Mutating a nanobody against fission yeast Otu1

The target is the putative ubiquitin thioesterase Otu1 from Schizosaccharomyces pombe.

Target sequence: MSSLRLRLKYENQSAVETVEANATVGSFLDLVAAKFSLPRNSIALKFGFPPQDIPLVNSDVPLSTLVSSGQQILVLKNAATSFSTNEPAKPPIPNAATKPTFPPQTEISNPPAVSHQSKNTSQDPPYVSTPIGDIALRVMPDDNSCLFRALSKPLGFSPYELREIVANQVLSNPDIYSTAILGKPSIEYASWIRKETSWGGYIELSILSSHFGVEICSVDVKTGRVDSYNPQPATGQRTYIVYSGIHYDLAALAAVLWDTDVDVVLFDASDVTITPYVQQLASLLKNMHYYTDTASFSIRCTICGTGLVGEKDATAHALATGHTQFGEY

Starting nanobody, numbered sequentially along the chain: DVQLVESGGGLVQPGGSLRLSCAASGFTFSHYYVGWFRQAPGKEREFIGAISGGGSSTYYAVSEKGRFTISRDNSKNTLYLQMNSLRPEDTAVYYCAADFGTSYEWRSPTAYDYWGQGTLVTVSS

This is the structural model for those sequences.
Amino acid sequence: MSSLRLRLKYENQSAVETVEANATVGSFLDLVAAKFSLPRNSIALKFGFPPQDIPLVNSDVPLSTLVSSGQQILVLKNAATSFSTNEPAKPPIPNAATKPTFPPQTEISNPPAVSHQSKNTSQDPPYVSTPIGDIALRVMPDDNSCLFRALSKPLGFSPYELREIVANQVLSNPDIYSTAILGKPSIEYASWIRKETSWGGYIELSILSSHFGVEICSVDVKTGRVDSYNPQPATGQRTYIVYSGIHYDLAALAAVLWDTDVDVVLFDASDVTITPYVQQLASLLKNMHYYTDTASFSIRCTICGTGLVGEKDATAHALATGHTQFGEY
Amino acid sequence: DVQLVESGGGLVQPGGSLRLSCAASGFTFSHYYVGWFRQAPGKEREFIGAISGGGSSTYYAVSEKGRFTISRDNSKNTLYLQMNSLRPEDTAVYYCAADFGTSYEWRSPTAYDYWGQGTLVTVSS
């Protein structure tokens, strides 16, 4: 019996739910109402890009005729109270009536429920096979927002929104985030972290972990060290990021290696088996030299594959070729 | 409501140049990555390139080899694609798209939340 694996997003909460392929819109609505403790008659559901309404009036319709496995379902509370969703600076306020041109219906949608093949090709991400499936590296854009981009999926907010959360927490808690801790006054730090050119680090990880109640484990590729950012209070969920010296990526349990839409990126924090699996991925990445050594920067142009040493080589390469995308060698 | 509207497409001879524009409204344009894709007849939608919200980082598909330049003007809420040395293989519908951070594979169409309707570019002698 096939099933639909759907990502539910309500305000700053995300959850993955698996429903039977014969589930109806009505039965799904009941599940969503129970999951988020919402009055059933206050719920609006949207799907796709741009987000379109799921028609709720015909509750007997099979959900599978409207949505596909792996899609995100936006859960919204009745619009009569315009702030009912507690969506902190959410960028997508879609008008589904104006974007029928979206569906790239000719698009490349990976088949759901595709049988896994354990082939490591040059197009596959780095991964390790484990008893629970493939733990894969999901590579972030190589820019100064990589920490925030890596956490966007598990925390459910864009890099911009995550920077704003950090800035607001710093400003709201000046006794905790003093000049001694930050290295500059809290007002200046908040302004600085809002800039897309500012790199995030341990302060940002600590703030985001506590704000969302999610343990964040950073696994260092070069050393194998795990740095855990433990929230108080905790939701009991954990996510894993992979640190390669100047870059952050995300570790995911990939049900389908080439389909990131069905990744599991939040784990039960009490599950002691996941950390060793991510450390196995880090060990694989170390053997591939997927890290930056401070004595010698090993980077490559991701456009042409040219190996480079350090920022000066990358700058010279960009000037000579126009290629501005670089990754670890 | 979020809108992305491409313009500037048309017929151009091989070796020519064309500049596409994408007008954005309904969201804070400068906060998000935006990018260009194209779809030739019978082919899959293909990544061309992307640019960060403030414009400090740009990314290009390997196949473009420096012929295309992405830029943005946040004061006009507009994304641009400058295409030079055009070839018949560049004939396609060109789309702009906005990435609100709902996915982390930014070179894939599935990473983009909103799309324009497309503008046709035909490169023919």
């Amino acid at each position: 019996m096939s099933s639909l694996r759907l990502r539910l997003k309500y305000e700053n909460q995300s959850a993955v739910e698996t429903v039977e392929a014969n589930a109806t819109v009505g039965s799904f609505l009941d599940l969503v109402a129970a999951k988020f403790s919402l009055p059933r008659n206050s719920i609006a559901l949207k799907f796709g890009f741009p987000p379109q309404d799921i028609p709720l009036v015909n509750s007997d319709v099979p959900l599978s005729t409207l949505v596909s496995s792996g899609q995100q379902i936006l859960v919204l509370k009745n619009a009569a109270t315009s702030f009912s969703t507690n969506e902190p600076a959410k960028p997508p306020i879609p008008n589904a009536a104006t974007k029928p041109t979206f569906p790239p219906q000719t698009e490349i949608s990976n088949p759901p429920a595709v049988s896994h093949q354990s082939k490591n090709t040059s197009q596959d991400p780095p991964y390790v096979s484990t008893p629970i499936g493939d733990i894969a590296l999901r590579v972030m854009p190589d820019d100064n927002s990589c920490l925030f981009r890596a956490l966007s999926k598990p925390l459910g907010f864009s890099p911009y929104e995550l920077r704003e959360i950090v800035a607001n927490q710093v400003l709201s808690n000046p006794d905790i985030y003093s000049t001694a801790i930050l290295g500059k006054p809290s007002i200046e730090y908040a302004s600085w972290i809002r800039k897309e050119t500012s790199w995030g680090g341990y302060i940002e990880l600590s703030i985001l972990s506590s704000h969302f109640g999610v343990e964040i484990c950073s696994v260092d590729v070069k050393t194998g060290r795990v740095d855990s950012y433990n929230p108080q209070p905790a939701t009991g969920q954990r996510t894993y990021i992979v640190y390669s010296g100047i870059h952050y990526d995300l570790a995911a349990l990939a049900a389908v290696l080439w389909d990131t839409d069905v990744d599991v990126v939040l784990f039960d924090a009490s599950d002691v088996t996941i950390t060793p699996y991510v450390q196995q991925l880090a060990s694989l990445l170390k053997n591939m030299h997927y890290y930056t050594d401070t004595a010698s920067f090993s980077i490559r142009c991701t456009i042409c594959g040219t190996g480079l040493v350090g920022e000066k080589d990358a700058t010279a390469h960009a000037l000579a070729t126009g290629h501005t995308q670089f990754g670890e060698y | 409501d979020v809108q992305l509207v491409e313009s500037g497409g048309g017929l151009v001879q091989p070796g020519g140049s064309l500049r596409l524009s994408c007008a954005a409204s309904g969201f804070t344009f400068s906060h998000y990555y935006v990018g260009w894709f194209r779809q030739a007849p019978g082919k899959e939608r293909e990544f061309i390139g992307a640019i960060s919200g403030g414009g400090s980082s740009t990314y290009y598909a390997v196949s473009e080899k420096g012929r295309f330049t992405i830029s943005r003007d946040n004061s006009k809420n507009t994304l641009y694609l400058q295409m030079n040395s055009l070839r018949p293989e560049d004939t396609a519908v060109y789309y702009c798209a906005a990435d609100f951070g709902t996915s982390y594979e930014w070179r894939s169409p599935t990473a983009y939340d909103y799309w324009g309707q497309g503008t046709l570019v035909t490169v023919s002698s």

All structures and changes in binding described here come from a model's prediction of each variant's interface, and none has been measured.

1. Y114D replaces a CDR3 tyrosine that makes no consistent contact with the target. Predicted affinity is essentially unchanged, and the starting design remains the incumbent. The nanobody shifts in the model, but the aspartate finds no partner either, which probably explains why exchanging a ring for a charge matters so little here.

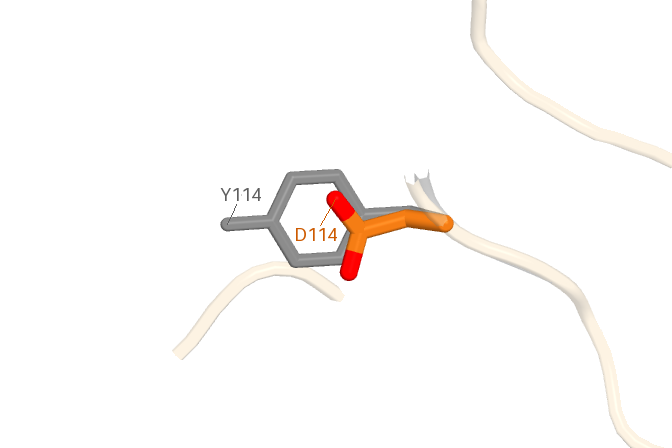
Y114D, with the old side chain in gray overlaid on the new pose and the new one in orange; target residues, blue in other close-ups, are too distant to appear. Only one of the repeated predictions is pictured each time, with dashes for its possible hydrogen bonds; the text goes by what most predictions agree on, which may be fewer bonds.

2. Y33G+G54Y+S56G alters CDR1 and CDR2. In the incumbent, Y33 hydrogen-bonds to target D143, while the G54 backbone and both the backbone and side chain of S56 bond to target E196. The mutant is a far poorer predicted binder and is dropped. The model cannot place it reliably. Removing hydrogen-bonding side chains while crowding a glycine-rich turn could account for this, though no single mutation can be blamed.

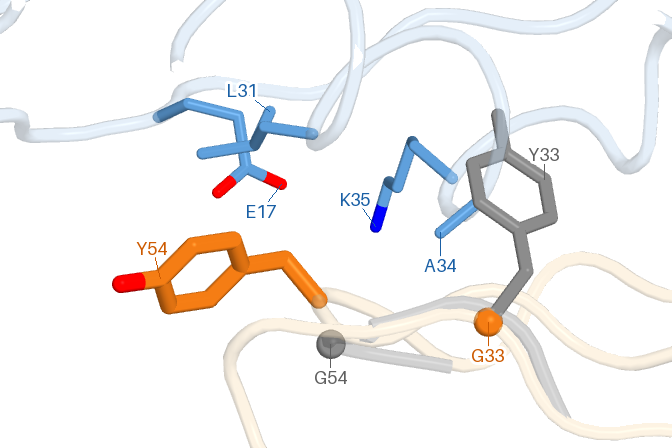
G54Y and Y33G with target E17, L31, A34 and K35, the old binder overlaid on the new pose.

3. H31Y+Y33G+T110R changes the CDR1 histidine lying against target Y160, the tyrosine bonded to target D143, and a CDR3 threonine that grazes target D261. Predicted affinity is much lower, so the incumbent stays. Again there is no trustworthy pose to inspect. Y33G is shared with the previous mutant, which makes it a suspect without isolating it.

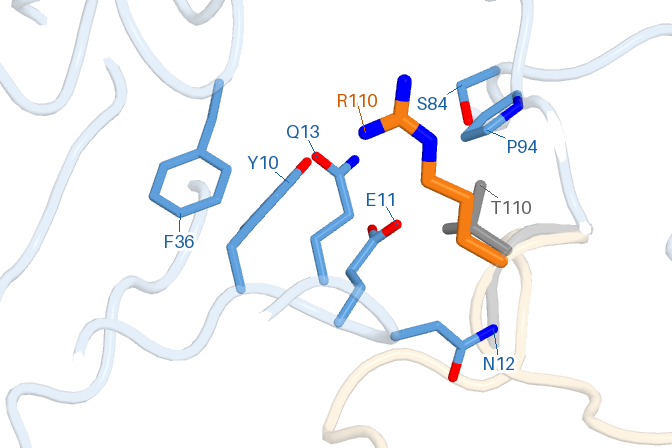
T110R with target residues including Y10, E11, N12 and F36, the old binder overlaid on the new pose.

4. H31I changes only the histidine resting on target Y160. This gives a far poorer predicted binder, with no dependable placement, and it is discarded. Here the loss belongs to position 31. A flat, polar imidazole may suit the target's tyrosine in a way that a branched aliphatic side chain cannot.

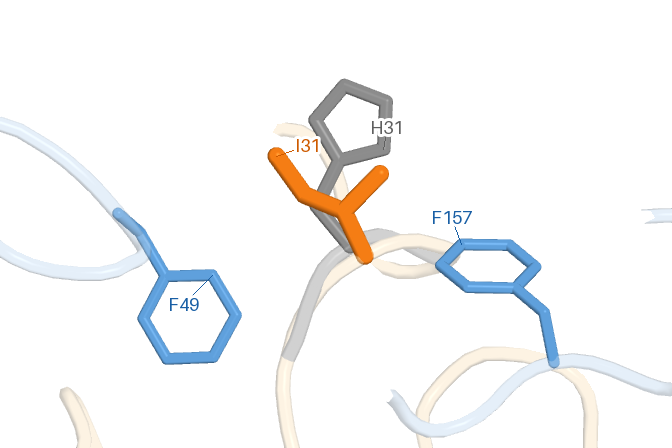
H31I with target F49 and F157, the old binder overlaid on the new pose.

5. S57Y enlarges a CDR2 serine that only brushes target D143. The mutant is a better predicted binder and becomes the incumbent. Y57 lies against target D143, N144, E196 and T197 and hydrogen-bonds to N144; as the pose adjusts, binder Y104 also settles against target D263. The ring probably helps by spanning two target loops that serine is too short to connect, while remaining polar enough for that surface.

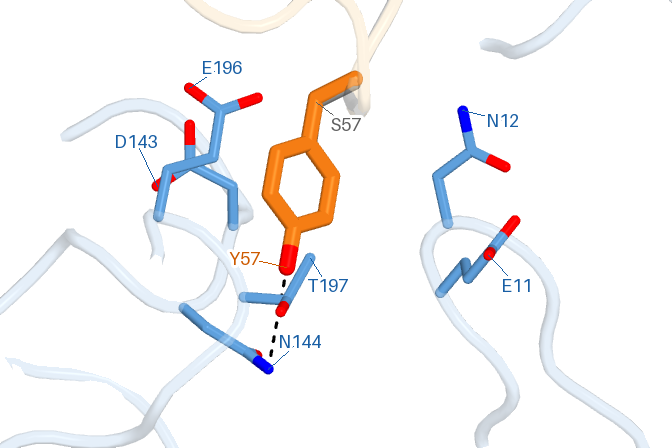
S57Y with target residues including D143, N144, E196 and T197, the old binder overlaid on the new pose.

6. Y33D+D99Q+W106Y replaces the tyrosine bonded to target D143, the CDR3 aspartate paired with target R149, and the CDR3 tryptophan lying on target P141. Predicted affinity hardly moves, and the mutations are not kept. D33 takes over the salt bridge to target R149, Q99 has no regular partner, and Y106 still covers the proline. Binder H31 and S103 lose hydrogen bonds to target Y160 and R149, respectively. This looks like an exchange of contacts with no net benefit.

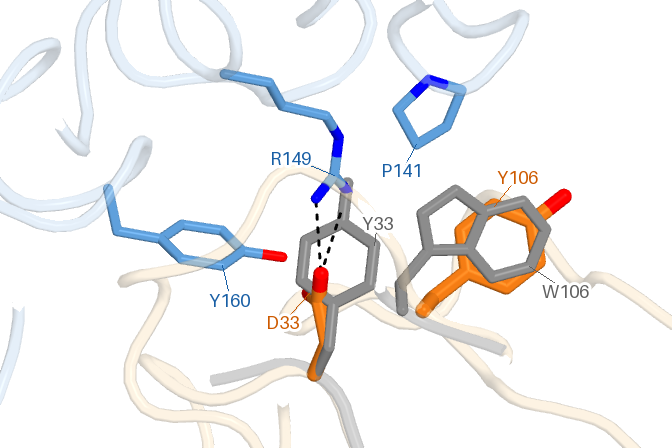
W106Y and Y33D with target P141, R149 and Y160, the old binder overlaid on the new pose.

7. Y33D+A50L again replaces the partner of target D143, this time along with a CDR2 alanine that has no lasting target contact. The mutant is about as good a predicted binder as the incumbent, which stays. L50 does not engage the target. D33 pairs with target R149 while binder D99 lets go of it, so one salt bridge seems simply to substitute for another.

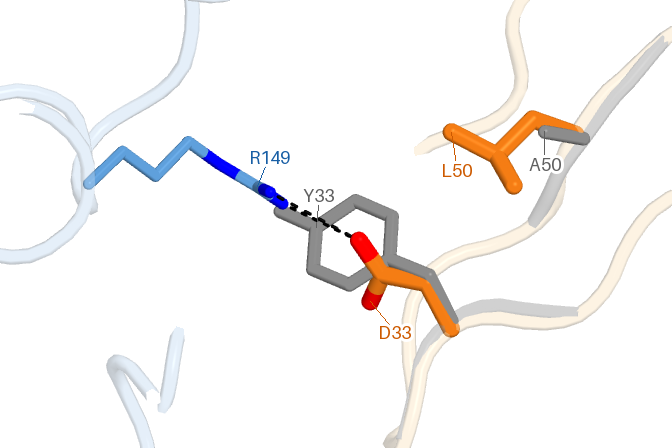
Y33D and A50L with target R149, the old binder overlaid on the new pose.

8. Y33D+W106F changes the tyrosine bonded to target D143 and the tryptophan over target P141. Predicted affinity is higher, and both mutations are carried forward. D33 again replaces binder D99 as the partner of target R149, and F106 keeps the proline contact. Since the other Y33D combinations bring no gain, a compact, wholly nonpolar ring may fit the proline best. W106F is not tested alone, however, and the contacts show no obvious advantage.

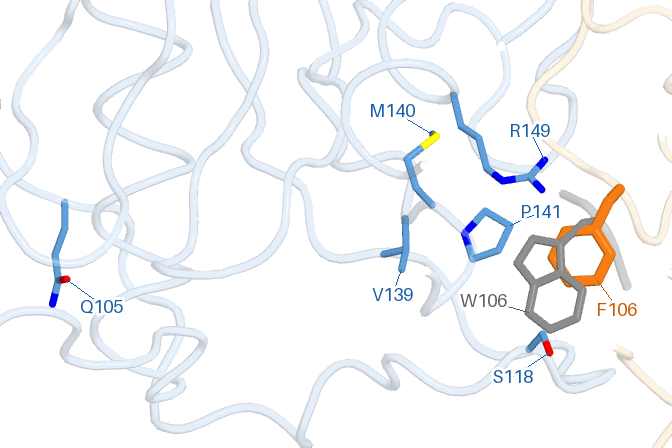
W106F with target residues including V139, M140, P141 and R149.

9. A98K+T102V+T110R lies entirely within CDR3. A98 has no regular target partner, T102 skims target K153, and T110 rests against target D261 and hydrogen-bonds to it. Predicted affinity stays level, and the incumbent is retained. V102 meets target G156 and F157, R110 forms salt bridges with target D259 and D261, and K98 remains unengaged. The chemistry looks complementary, so the contacts leave the lack of gain unexplained.

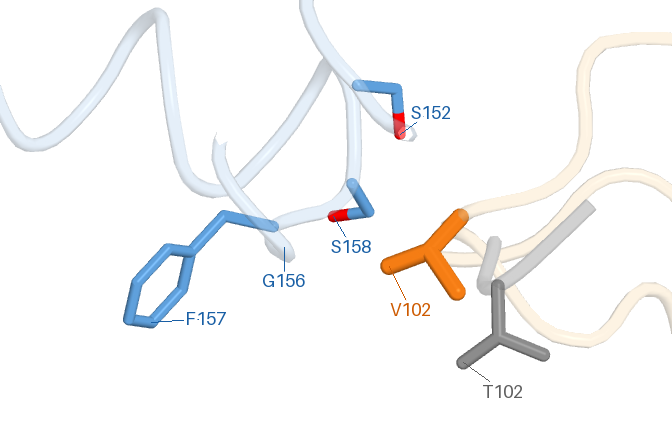
T102V with target S152, G156, F157 and S158, the old binder overlaid on the new pose.

10. A98K+F100Y+T110R changes the same unengaged alanine and the threonine bonded to target D261, plus a CDR3 phenylalanine in glancing contact with target S158. The result is a comparable predicted binder that is not adopted. In a shifted pose, Y100 bonds to target D261 and touches target F49, K90 and P91, while R110 reaches target F49, P104 and the W258 backbone. Like charges come together elsewhere, including binder E44 and target E107, perhaps offsetting the new contacts.

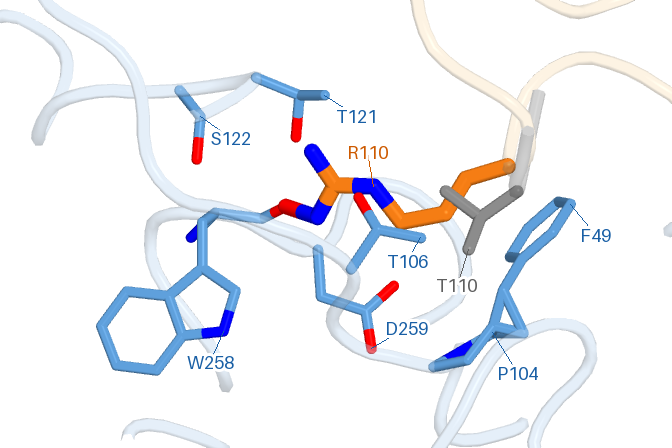
T110R with target residues including F49, P104, W258 and D259, the old binder overlaid on the new pose.

11. S30R+V62K+T110R adds positive charge at a CDR1 and a framework position, neither in steady contact with the target, and at the threonine on target D261. There is no appreciable change in predicted affinity, so the incumbent holds. R30 hydrogen-bonds to target Y160, K62 stays free, and R110 pairs with target D259 and D261. Exposed polar contacts like these may do little more than repay the cost of displacing water.

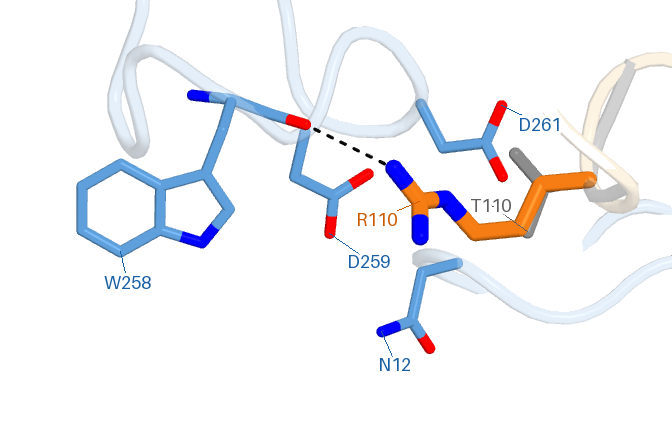
T110R with target N12, W258, D259 and D261, the old binder overlaid on the new pose.

12. G53Y+T110R replaces a CDR2 glycine, now only lightly touching target E196, and the threonine bonded to target D261. This is a better predicted binder, and it takes over as the incumbent. Y53 lies against target P159, Y160 and E196 and hydrogen-bonds to R163 on a target helix. R110 again pairs with target D259 and D261, and binder E105 gains a bond to target T260. Those salt bridges appear without benefit in mutants 9 and 11, so the surface covered by the tyrosine is the likelier cause, though the mutations may act together.

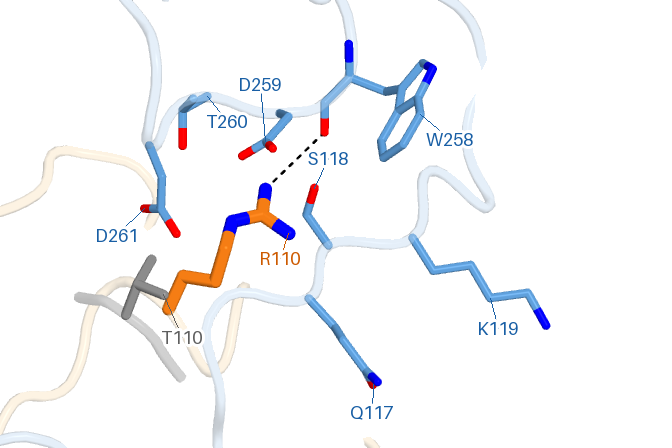
T110R with target residues including W258, D259, T260 and D261.

13. H31W+S52H enlarges the histidine that touches and bonds to target Y160 and the CDR2 serine bonded to target E196. Predicted affinity is far lower, and the pair is rejected. W31 still bonds to target Y160, and H52 bonds to target D143, R149 and E196, but the pose moves and binder Y53 and E105 lose packing against target P159 and T260. These changes hardly explain so large a drop. H31I suggests that position 31 is the sensitive one, although S52H may contribute.

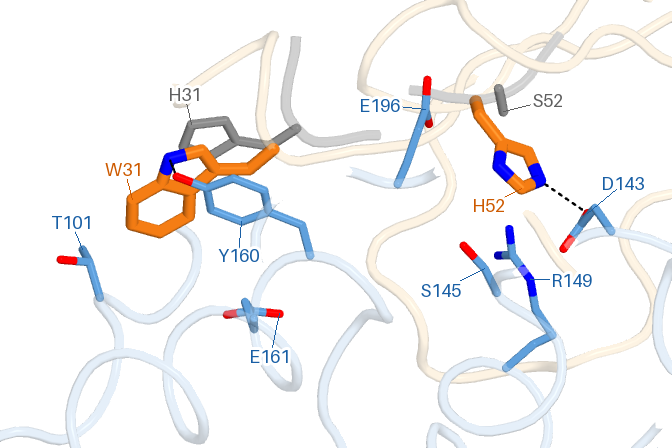
H31W and S52H with target residues including D143, R149, Y160 and E196.

14. S52W+S56N replaces two CDR2 serines whose hydroxyls bond to target E196. As a predicted binder the mutant is on a par with the incumbent, which remains. W52 lies on target P141 and R149 and bonds to target D143, while N56 keeps the backbone bond to target E196 and touches target T197. The new packing may compensate for the lost hydroxyls. Bulk at position 52 is therefore unlikely, on its own, to explain the previous result.

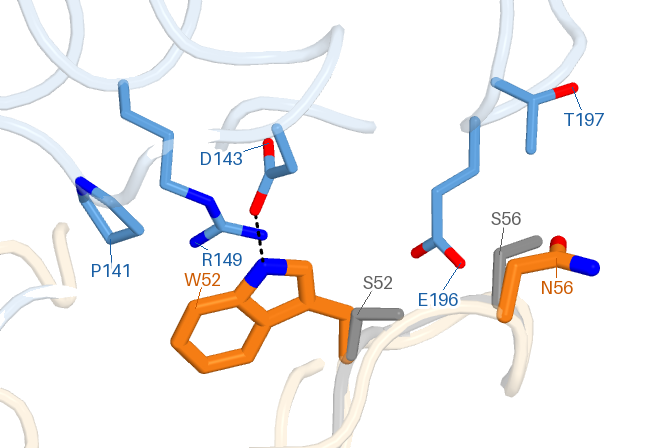
S52W and S56N with target P141, D143, R149, E196 and T197, the old binder overlaid on the new pose.

15. A98K+F100R changes the unengaged CDR3 alanine and a phenylalanine that, in the current pose, rests on target I108. Predicted affinity is higher, and both mutations join the incumbent. R100 forms a salt bridge with target D261, binder T102 settles against target F157, and K98 still has no steady partner. An arginine facing this acidic loop is a plausible explanation, especially as A98K brings no gain in mutants 9 and 10, but an indirect effect of the lysine remains possible.

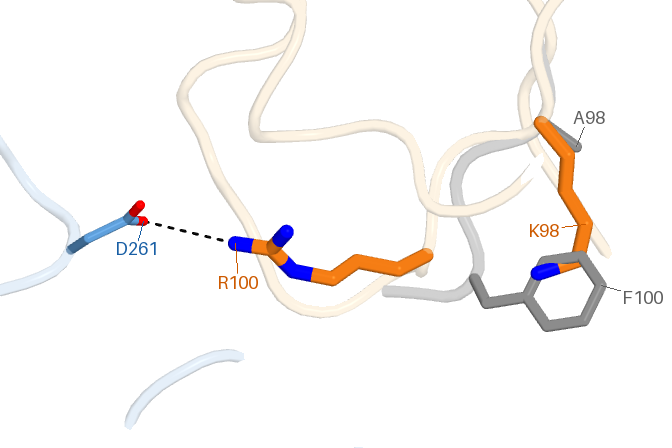
F100R and A98K with target D261, the old binder overlaid on the new pose.

16. V62D+E64V moves a negative charge between two framework positions, neither of which consistently touches the target. Predicted affinity is much the same, and neither mutation is kept. Although the pose shifts, the new side chains also remain out of contact, presumably leaving the target indifferent to where the charge sits.

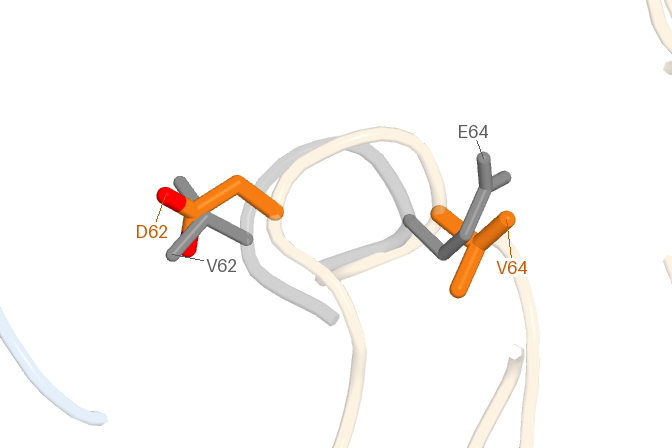
V62D and E64V, the old binder overlaid on the new pose, with no target residue near enough to draw.

17. D33E+V62D+E64V combines those noncontacting framework changes with a longer acid in place of the aspartate paired with target R149. The mutant is neither a better nor a poorer predicted binder to any clear degree, and the incumbent stands. E33 keeps the salt bridge, which suggests that the flexible arginine accommodates either length.

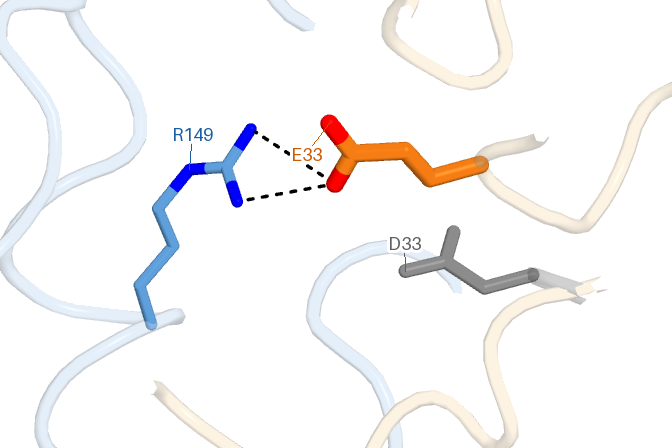
D33E with target R149.

The best design overall is mutant 15, which carries Y33D+G53Y+S57Y+A98K+F100R+W106F+T110R. It is a far better predicted binder than the starting nanobody, and its interface is modelled with confidence.

Final sequence: DVQLVESGGGLVQPGGSLRLSCAASGFTFSHYDVGWFRQAPGKEREFIGAISYGGSYTYYAVSEKGRFTISRDNSKNTLYLQMNSLRPEDTAVYYCAKDRGTSYEFRSPRAYDYWGQGTLVTVSS

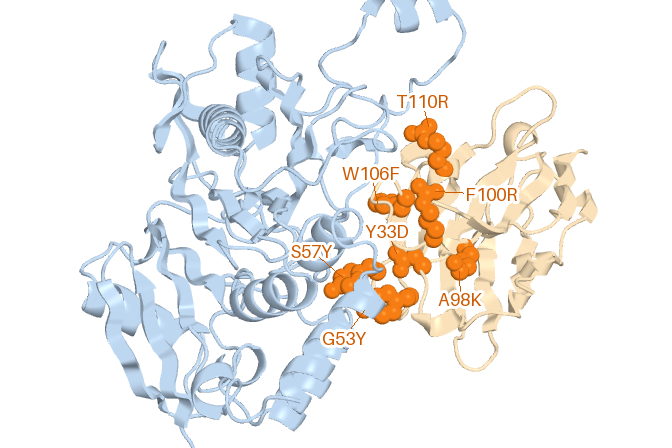
The whole final complex, with the target in pale blue, the binder in pale orange and side chains that differ from the start as orange spheres.

Against this target, the predictions favor a CDR2 that cradles target E196 with S52, S56 and the backbone of residues 54 to 56, reinforced by tyrosines that both pack and hydrogen-bond. Binder Y57, spanning the target loops around N144 and E196, is the only gain established by a single mutation. Binder Y53, facing target Y160 and R163, is supported as part of a pair.

In CDR1, the preference is for histidine at 31 against target Y160, with an acid of either length at 33 opposite target R149. In CDR3, it is for phenylalanine at 106 on target P141 and arginines at 100 and 110 toward target D261 and D259, each favored in combination with another mutation. Binder K98 comes along without a direct contact. Binder Y104, nestled among target R138, M140, K153, L250 and T260, and binder Y59, on target P141 and D143, also carry the interface, although neither is tested by mutation.

Above all, the predictions argue against replacing binder H31, since every mutant that does so has much lower predicted affinity. Glycine at 33 and the G54Y+S56G change to the CDR2 turn are also best avoided, though that evidence comes only from combinations. Little is to be expected from changing charge at binder positions 62, 64 or 114, and a new salt bridge does not by itself guarantee a better predicted binder.